Q: The target is an AsnC family transcriptional regulator from Umboniibacter, possibly a single domain of it.

Target sequence: MSALDAVDGKILKLLGGDGRMTNKQLAAELGVAPSTALERVKRLEQSGVITGYRCEVDPHKLGAHLQVLVSILLNHHTRDSVMSFLSFLNDHEEVLTSFHTGGDYDVVAHVALADTSQLREWIFDTLTNHPEVKGVQTAVVFG

Starting nanobody, numbered sequentially along the chain: QVQLQESGGGLVQPGGSLRLSCAASGTTVENLFLGWYRQAPGKERELVASILGSDITEYAESVEGRFTISRDNVKNTLYLQMNSLKPEDTAMYYCRDELMDSWGQGTQVTVSS

This is the structural model for those sequences.
């Protein structure tokens, strides 16, 4: 199995900036034949280096004008308990993404909501009522 | 566990001022979503003011322009500065951790004409 080379690295950078870039555009930017670019991208996808493509959405345009990082401490710190909780969080549309973290907390969730009133309701309904949640803190996202 | 202790209530004349304090232990106020609530006799508890982060604040319409919520991260204390007090502000005042639904014991504010 060959390691990633400079061309693979450039592919990841270009597609990271524009995931809808055509194979022809990609090949031109790389200075390679279109067949070479196509083969490289397929290999990166099949090997799991490229795990997928996502659109980026501005939450403000959807009315979600408040963004916070919510740090969550769980009662049980096992891998299975944390992964179950992450799955629970990801079922909520308000959660843009979440992570299993080290340190004083187990989970960090990036949440987008309209305002502090909605944040209050969401926290109560989702976190305060959850039997596994032991502690919560927030950091406002300003950007 | 977060524990909250209110202080600073008392009897005051209309037009007067008071500053309520809510000392927190068990965590830092900097990273919390905190609120002041009040309950007048025969009424339900109502939100007076809340603070999220350093400068995202919310005020009840009845107190806007007269009350100011703030916090002191060094003393780990939430404040409510109450100016131009009216008899209608008479109530038991509580601080609340919105994140874990924890309440203090309350401090009485009485504005007597």
């Amino acid at each position: 199995m060959s390691a990633l080379d400079a061309v693979d690295g450039k592919i990841l950078k270009l597609l990271g900036g524009d995931g809808r870039m055509t194979n022809k555009q990609l090949a031109a930017e790389l200075g390679v034949a279109p067949s070479t670019a196509l083969e490289r991208v397929k290999r990166l996808e099949q090997s799991g280096v490229i795990t997928g493509y996502r659109c980026e959405v501005d939450p403000h345009k959807l009315g979600a004008h408040l963004q916070v990082l919510v740090s969550i401490l769980l009662n049980h710190h096992t891998r299975d308990s944390v992964m179950s909780f992450l799955s629970f969080l990801n079922d909520h549309e308000e959660v843009l993404t979440s992570f299993h973290t080290g340190g004083d907390y187990d989970v960090v969730a990036h949440v987008a909501l309209a305002d502090t009133s909605q944040l209050r309701e969401w926290i109560f309904d989702t976190l305060t009522n959850h039997p596994e949640v032991k502690g919560v803190q927030t950091a406002v996202v300003f950007g | 566990q977060v524990q909250l202790q209110e202080s600073g209530g008392g009897l005051v004349q209309p037009g007067g001022s008071l500053r309520l304090s809510c000392a927190a232990s068990g965590t830092t106020v900097e990273n919390l979503f905190l609120g002041w609530y009040r309950q007048a006799p025969g009424k339900e508890r109502e939100l007076v003011a809340s603070i999220l982060g350093s400068d995202i604040t919310e005020y009840a319409e009845s107190v806007e322009g007269r009350f100011t919520i703030s916090r002191d991260n060094v003393k780990n204390t939430l404040y409510l500065q109450m100016n131009s007090l009216k008899p209608e502000d008479t109530a038991m005042y509580y601080c609340r951790d919105e994140l874990m639904d924890s309440w203090g014991q309350g401090t009485q504010v009485t504005v007597s004409s």

A: All structures and outcomes here are computed, so the verdicts reflect predicted interfaces rather than measured affinities.

Q: What happens with Gly53→Asp in the binder's CDR2, plus Leu99→Phe and Asp101→Ile in CDR3?

A: Predicted binding is improved, and this variant becomes the template. Leu99 lay against target Ile123 and Val136 through Thr138. Phe99 keeps Ile123, Val136 and a backbone hydrogen bond to Thr128, but trades the others for Leu127 and Val133 through Gly135. The larger ring plausibly fills this hydrophobic patch between helix and strand better. Ile101 rests on target Thr128, which Asp101 only grazed, while Asp53 remains peripheral. Binder Asn31 loses a hydrogen bond, and binder Arg96 no longer sits near the like-charged target Arg120. The credit cannot be assigned to one replacement.

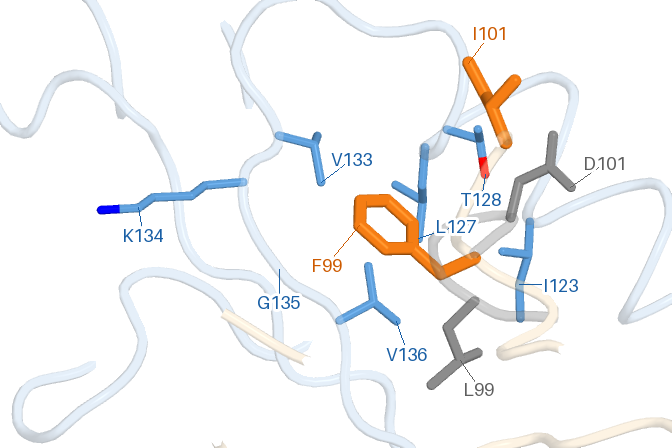
Leu99→Phe and Asp101→Ile near target Ile123, Leu127, Thr128 and Val136, with old side chains gray, new ones orange and target residues blue. Each close-up shows one of several predicted models, with close polar atoms joined by dashes; the text counts only contacts that most of the models share.

Q: How about Leu32→Arg in CDR1, with Arg96→Leu and Phe99→Leu in CDR3?

A: The predicted effect is strongly negative, so the template stays. The model cannot place this variant reliably, leaving its contacts unknown. Leu32 only brushed target Val136 and Thr138, and Arg96 had no stable partner. Giving up the Phe99 ring and bringing a long, charged side chain near the target strand could both contribute.

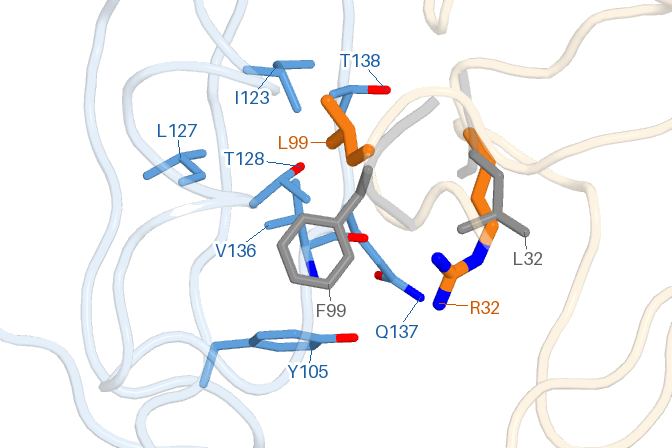
Phe99→Leu and Leu32→Arg, overlaid on the template's pose, near target Ile123, Val136 and Thr138.

Q: And Ser50→Thr with Asp53→Gln, both in CDR2?

A: The variant is far less likely to bind, by the model, and has no dependable pose. Ser50 hydrogen-bonds to target Arg120, while Asp53 skims Val140 and Phe142. Threonine keeps the hydroxyl, but its extra methyl may crowd the site. The glutamine could also be responsible.

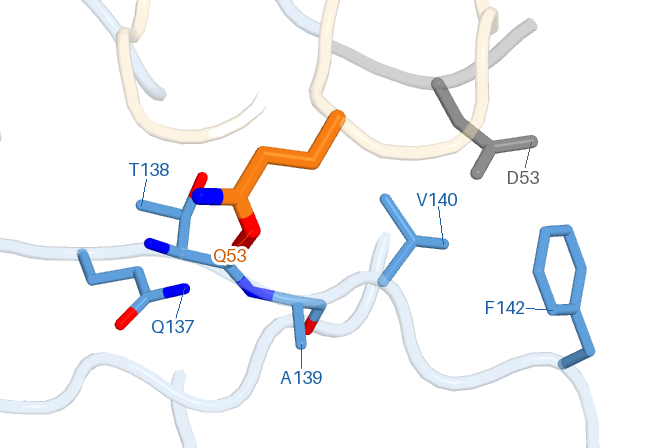
Asp53→Gln beside target Val140 and Phe142.

Q: What comes of Leu52→Ile in CDR2 and Phe99→Asn?

A: The modelled interface deteriorates sharply. Leu52 reached target Leu66, Thr116, Leu119 and Val140, whereas isoleucine, branching closer to the backbone, retains only Val140. Asn99 hydrogen-bonds to the backbone of target Val136 but abandons the rest of the ring's patch. Binder Asn31 also loses its backbone bond to target Thr138. The new polar contact apparently cannot repay so much lost packing.

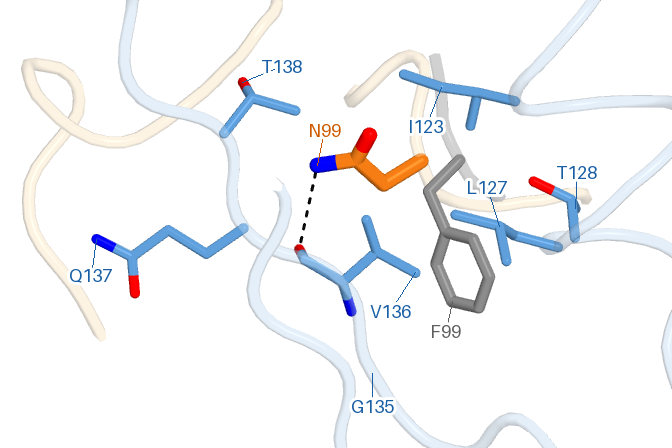
Phe99→Asn near target Ile123, Leu127 and Val136.

Q: What about Glu98→Asp and Ile101→Val in CDR3?

A: This pair is predicted to destabilize the complex greatly, and no trustworthy pose emerges. Glu98 lies along target Arg120 and forms a salt bridge with it, while Ile101 covers target Thr128. Each replacement preserves the chemistry but removes a carbon, so reach may matter at one or both sites.

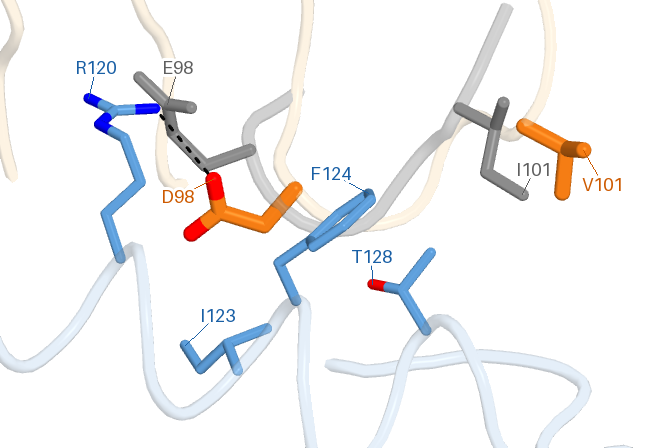
Glu98→Asp and Ile101→Val near target Arg120, Phe124 and Thr128.

Q: How does Phe33→Leu in CDR1 fare alongside Ser50→Phe and Phe99→Trp?

A: Predicted binding is greatly reduced, with the binder's placement unresolved. Phe33 sits against Thr116, Leu119 and Arg120 on the target helix, and leucine offers less surface there. Phe50 cannot make the serine's hydrogen bond to Arg120, and tryptophan may be too big for the space Phe99 occupies.

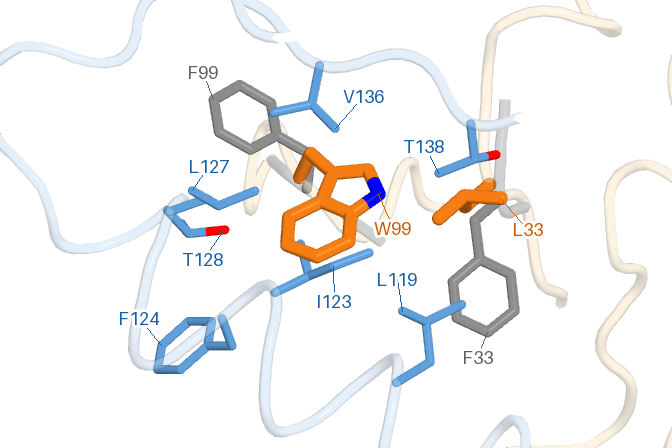
Phe99→Trp and Phe33→Leu, superimposed on the template's pose, near target Leu119, Ile123 and Leu127.

Q: Suppose the replacements are Asp53→Gly and Asp55→Glu in CDR2, with Phe99→Leu?

A: The predicted effect is heavily negative. Leu99 resumes its starting contacts, losing target Leu127 and Val133 among others. Gly53 no longer brushes target Phe142, although Glu55 now meets that residue, where Asp55 had no steady partner. Binder Met100 regains target Gly135. The result fits a preference for phenylalanine at 99, without isolating it.

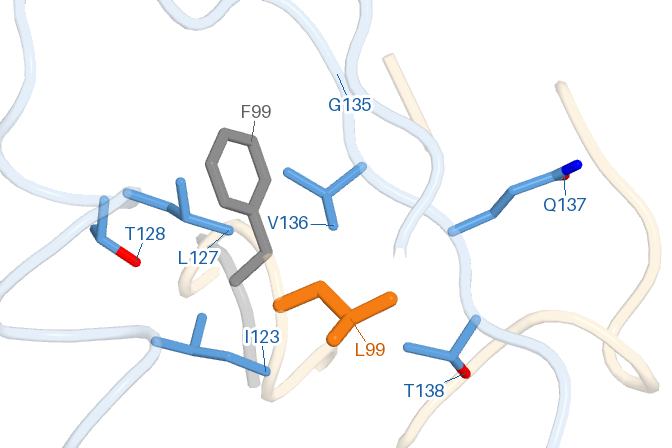
Phe99→Leu among target Ile123, Leu127, Val136 and Thr138.

Q: What follows from Phe33→Trp, Asp53→Thr and Phe99→Trp?

A: By the model, binding becomes much less likely, and no reliable arrangement is found. Both phenylalanines already fit against the target helix, so larger rings may overfill their sites despite staying aromatic. Asp53 made only glancing contacts, which say little about the threonine's part.

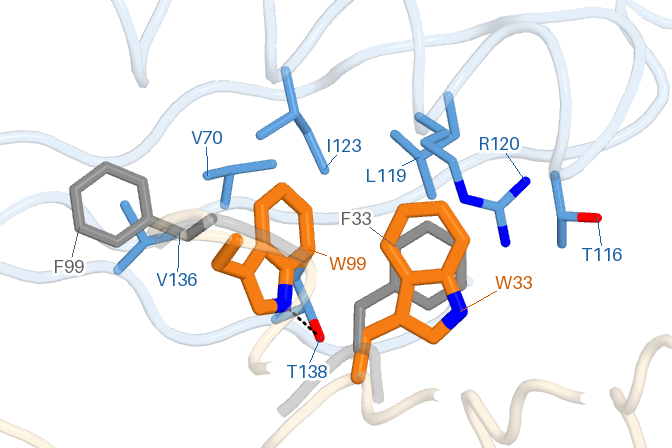
Phe99→Trp and Phe33→Trp near target Leu119, Arg120, Ile123 and Val136.

Q: And Leu32→His in CDR1 with Ile56→Val in CDR2?

A: The modelled interface improves, and both replacements join the template. Where Leu32 only skimmed the target strand, His32 hydrogen-bonds to the Val136 backbone and leans on Gln137. Val56 keeps the isoleucine's contact with target Val140, which binder Asp53 now also presses against. A strand edge offers backbone groups to a polar ring, making histidine a plausible source of the gain, though valine may contribute.

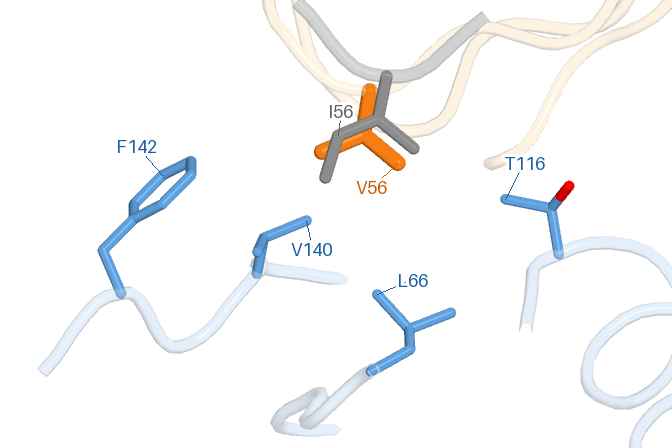
Ile56→Val near target Leu66, Val140 and Phe142.

Q: What do Ser50→Ala, Glu98→Lys and Phe99→Tyr do?

A: They are predicted to destabilize the complex severely, leaving no credible pose. Alanine removes the hydroxyl that bonded to target Arg120, and lysine replaces that arginine's salt-bridge partner with a like charge. Tyrosine would also bring a hydroxyl toward a largely hydrophobic patch.

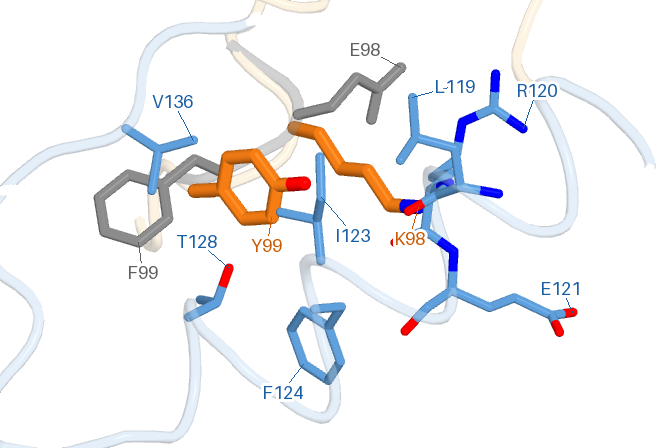
Phe99→Tyr and Glu98→Lys, laid over the template's pose, near target Arg120, Ile123 and Phe124.

Q: How about Phe33→Lys with Glu98→Tyr?

A: Predicted binding drops steeply, and the model settles on no clear placement. Both original residues touch target Arg120. Lysine would put a positive charge beside it in place of a ring, while tyrosine cannot supply the glutamate's negative charge.

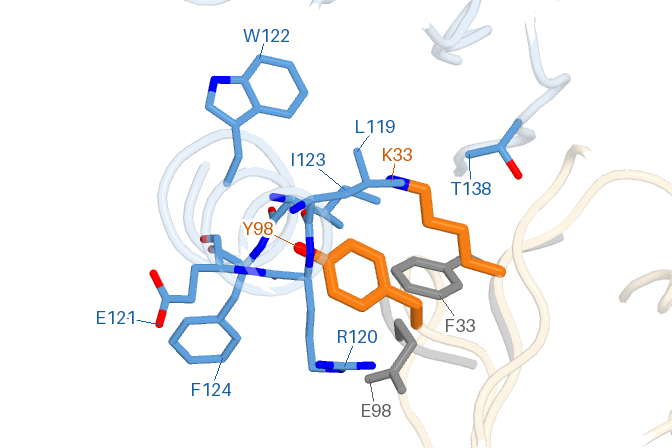
Glu98→Tyr and Phe33→Lys, set onto the template's pose, near target Leu119, Arg120 and Ile123.

Q: What is the result of Thr28→Ser and Phe33→Leu, both in CDR1?

A: The modelled interface deteriorates substantially. Ser28 loses the threonine's faint contact with target Gln137. Leu33 keeps target Leu119 and Arg120 but misses Thr116, as binder Leu52 now does too. Binder Asn31 gains a hydrogen bond to target Thr138 and binder Ile101 reaches target Phe124, without rescuing the variant. Looser packing around Thr116 is a reasonable explanation, though the serine cannot be excluded.

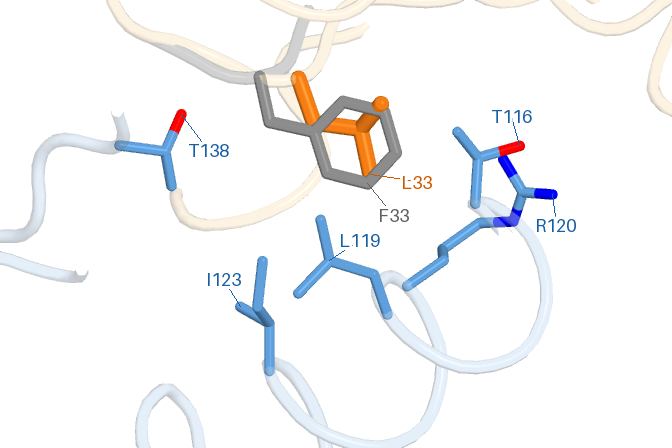
Phe33→Leu against target Thr116, Leu119 and Arg120.

Q: And Thr28→Ile with His32→Leu?

A: The variant is much less likely to bind, by the model, and its pose is uncertain. Leucine cannot form the histidine's hydrogen bond to target Val136. Yet earlier templates bearing Leu32 had defined poses, and Thr28 was only marginally involved, so the contacts do not fully explain the drop.

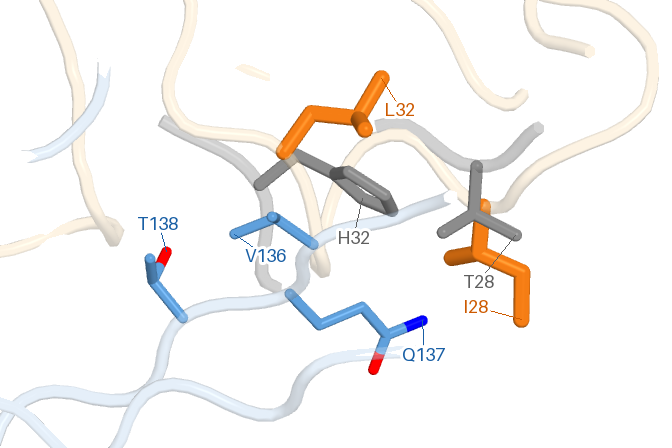
His32→Leu and Thr28→Ile, overlaid on the template's pose, beside target Val136, Gln137 and Thr138.

Q: What happens with Phe33→Leu and Phe99→Leu together?

A: The predicted effect is negative and large, with no convincing pose. Each leucine appeared without the other in variants that could still be placed. Removing both rings may leave too little surface against the target helix and the patch beside it.

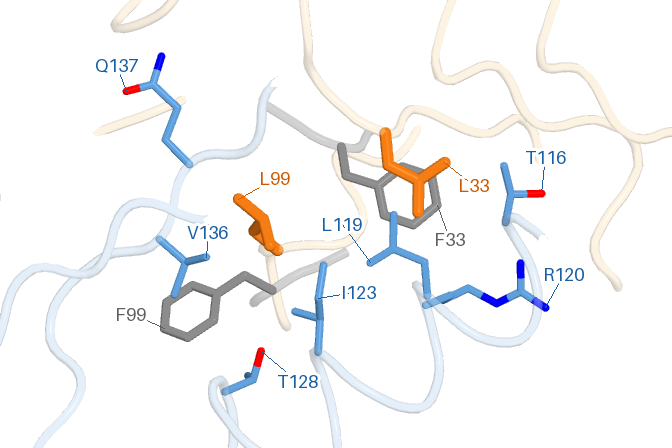
Phe99→Leu and Phe33→Leu near target Thr116, Leu119, Ile123 and Val136.

Q: How do Phe33→Ile and Phe99→Met fare?

A: Predicted binding is again greatly reduced, and the binder cannot be positioned with confidence. Both replacements are hydrophobic, but neither branched isoleucine nor flexible methionine has a broad, flat face. The sites around target Leu119 and Ile123 seem to need shape as well as hydrophobicity.

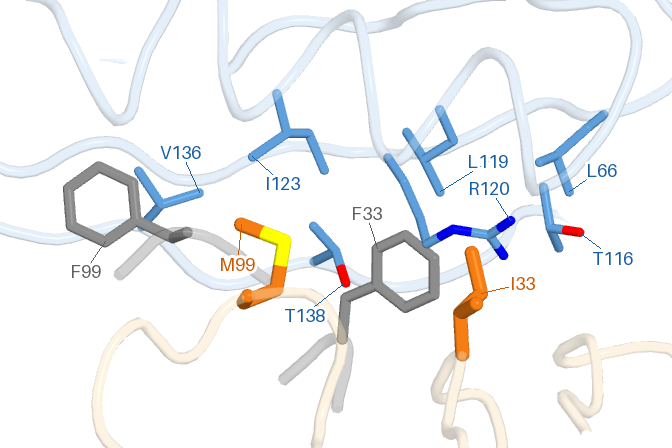
Phe99→Met and Phe33→Ile near target Leu119, Arg120, Ile123 and Val136.

Q: What about His32→Lys, Ser50→Tyr and Phe99→Thr?

A: These are predicted to destabilize the complex strongly, and no dependable pose results. Lysine may not reproduce the histidine's fit at target Val136, tyrosine is far bulkier than the serine beside target Arg120, and threonine would leave much of the Phe99 patch uncovered. Their separate effects are unknown.

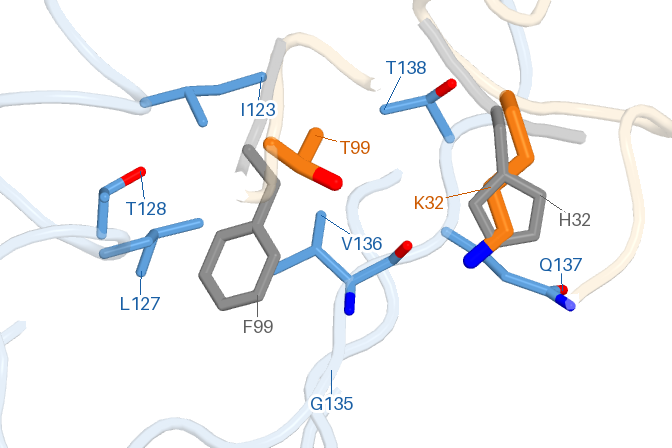
Phe99→Thr and His32→Lys, superimposed on the template's pose, near target Ile123, Leu127, Val136 and Gln137.

Q: Which design is best overall?

A: It is the template carrying Leu32→His, Gly53→Asp, Ile56→Val, Leu99→Phe and Asp101→Ile. Its predicted binding is greatly improved over the start, and its interface is modelled with confidence.

Final sequence: QVQLQESGGGLVQPGGSLRLSCAASGTTVENHFLGWYRQAPGKERELVASILDSDVTEYAESVEGRFTISRDNVKNTLYLQMNSLKPEDTAMYYCRDEFMISWGQGTQVTVSS

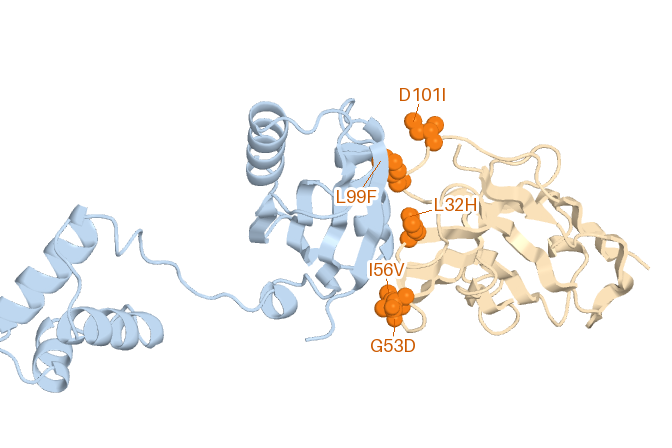
The final complex, with the target pale blue, the binder pale orange and side chains that differ from the start as orange spheres.

Q: What does this target want from a binder?

A: The predictions favor phenylalanine at binder position 99, among target Ile123, Leu127 and Val136, and at 33, against target Thr116, Leu119 and Arg120. Binder Leu52 spans target Leu66, Leu119 and Val140, with Asp53 and Val56 also meeting Val140, while Ile101 covers target Thr128.

Around target Arg120, they favor acidic and hydroxyl partners: binder Glu58 and Glu98 form salt bridges, Ser50 and framework Tyr37 form hydrogen bonds, and Leu47 adds packing. Along the target strand, binder Asn31 and His32 bond to the backbone at Thr138 and Val136, respectively.

The predictions disfavor variants that resize or remove either phenylalanine ring, enlarge Ser50, shorten or neutralize Glu98, or add positive charge near target Arg120. Because replacements always came in groups, these preferences are inferences from combinations.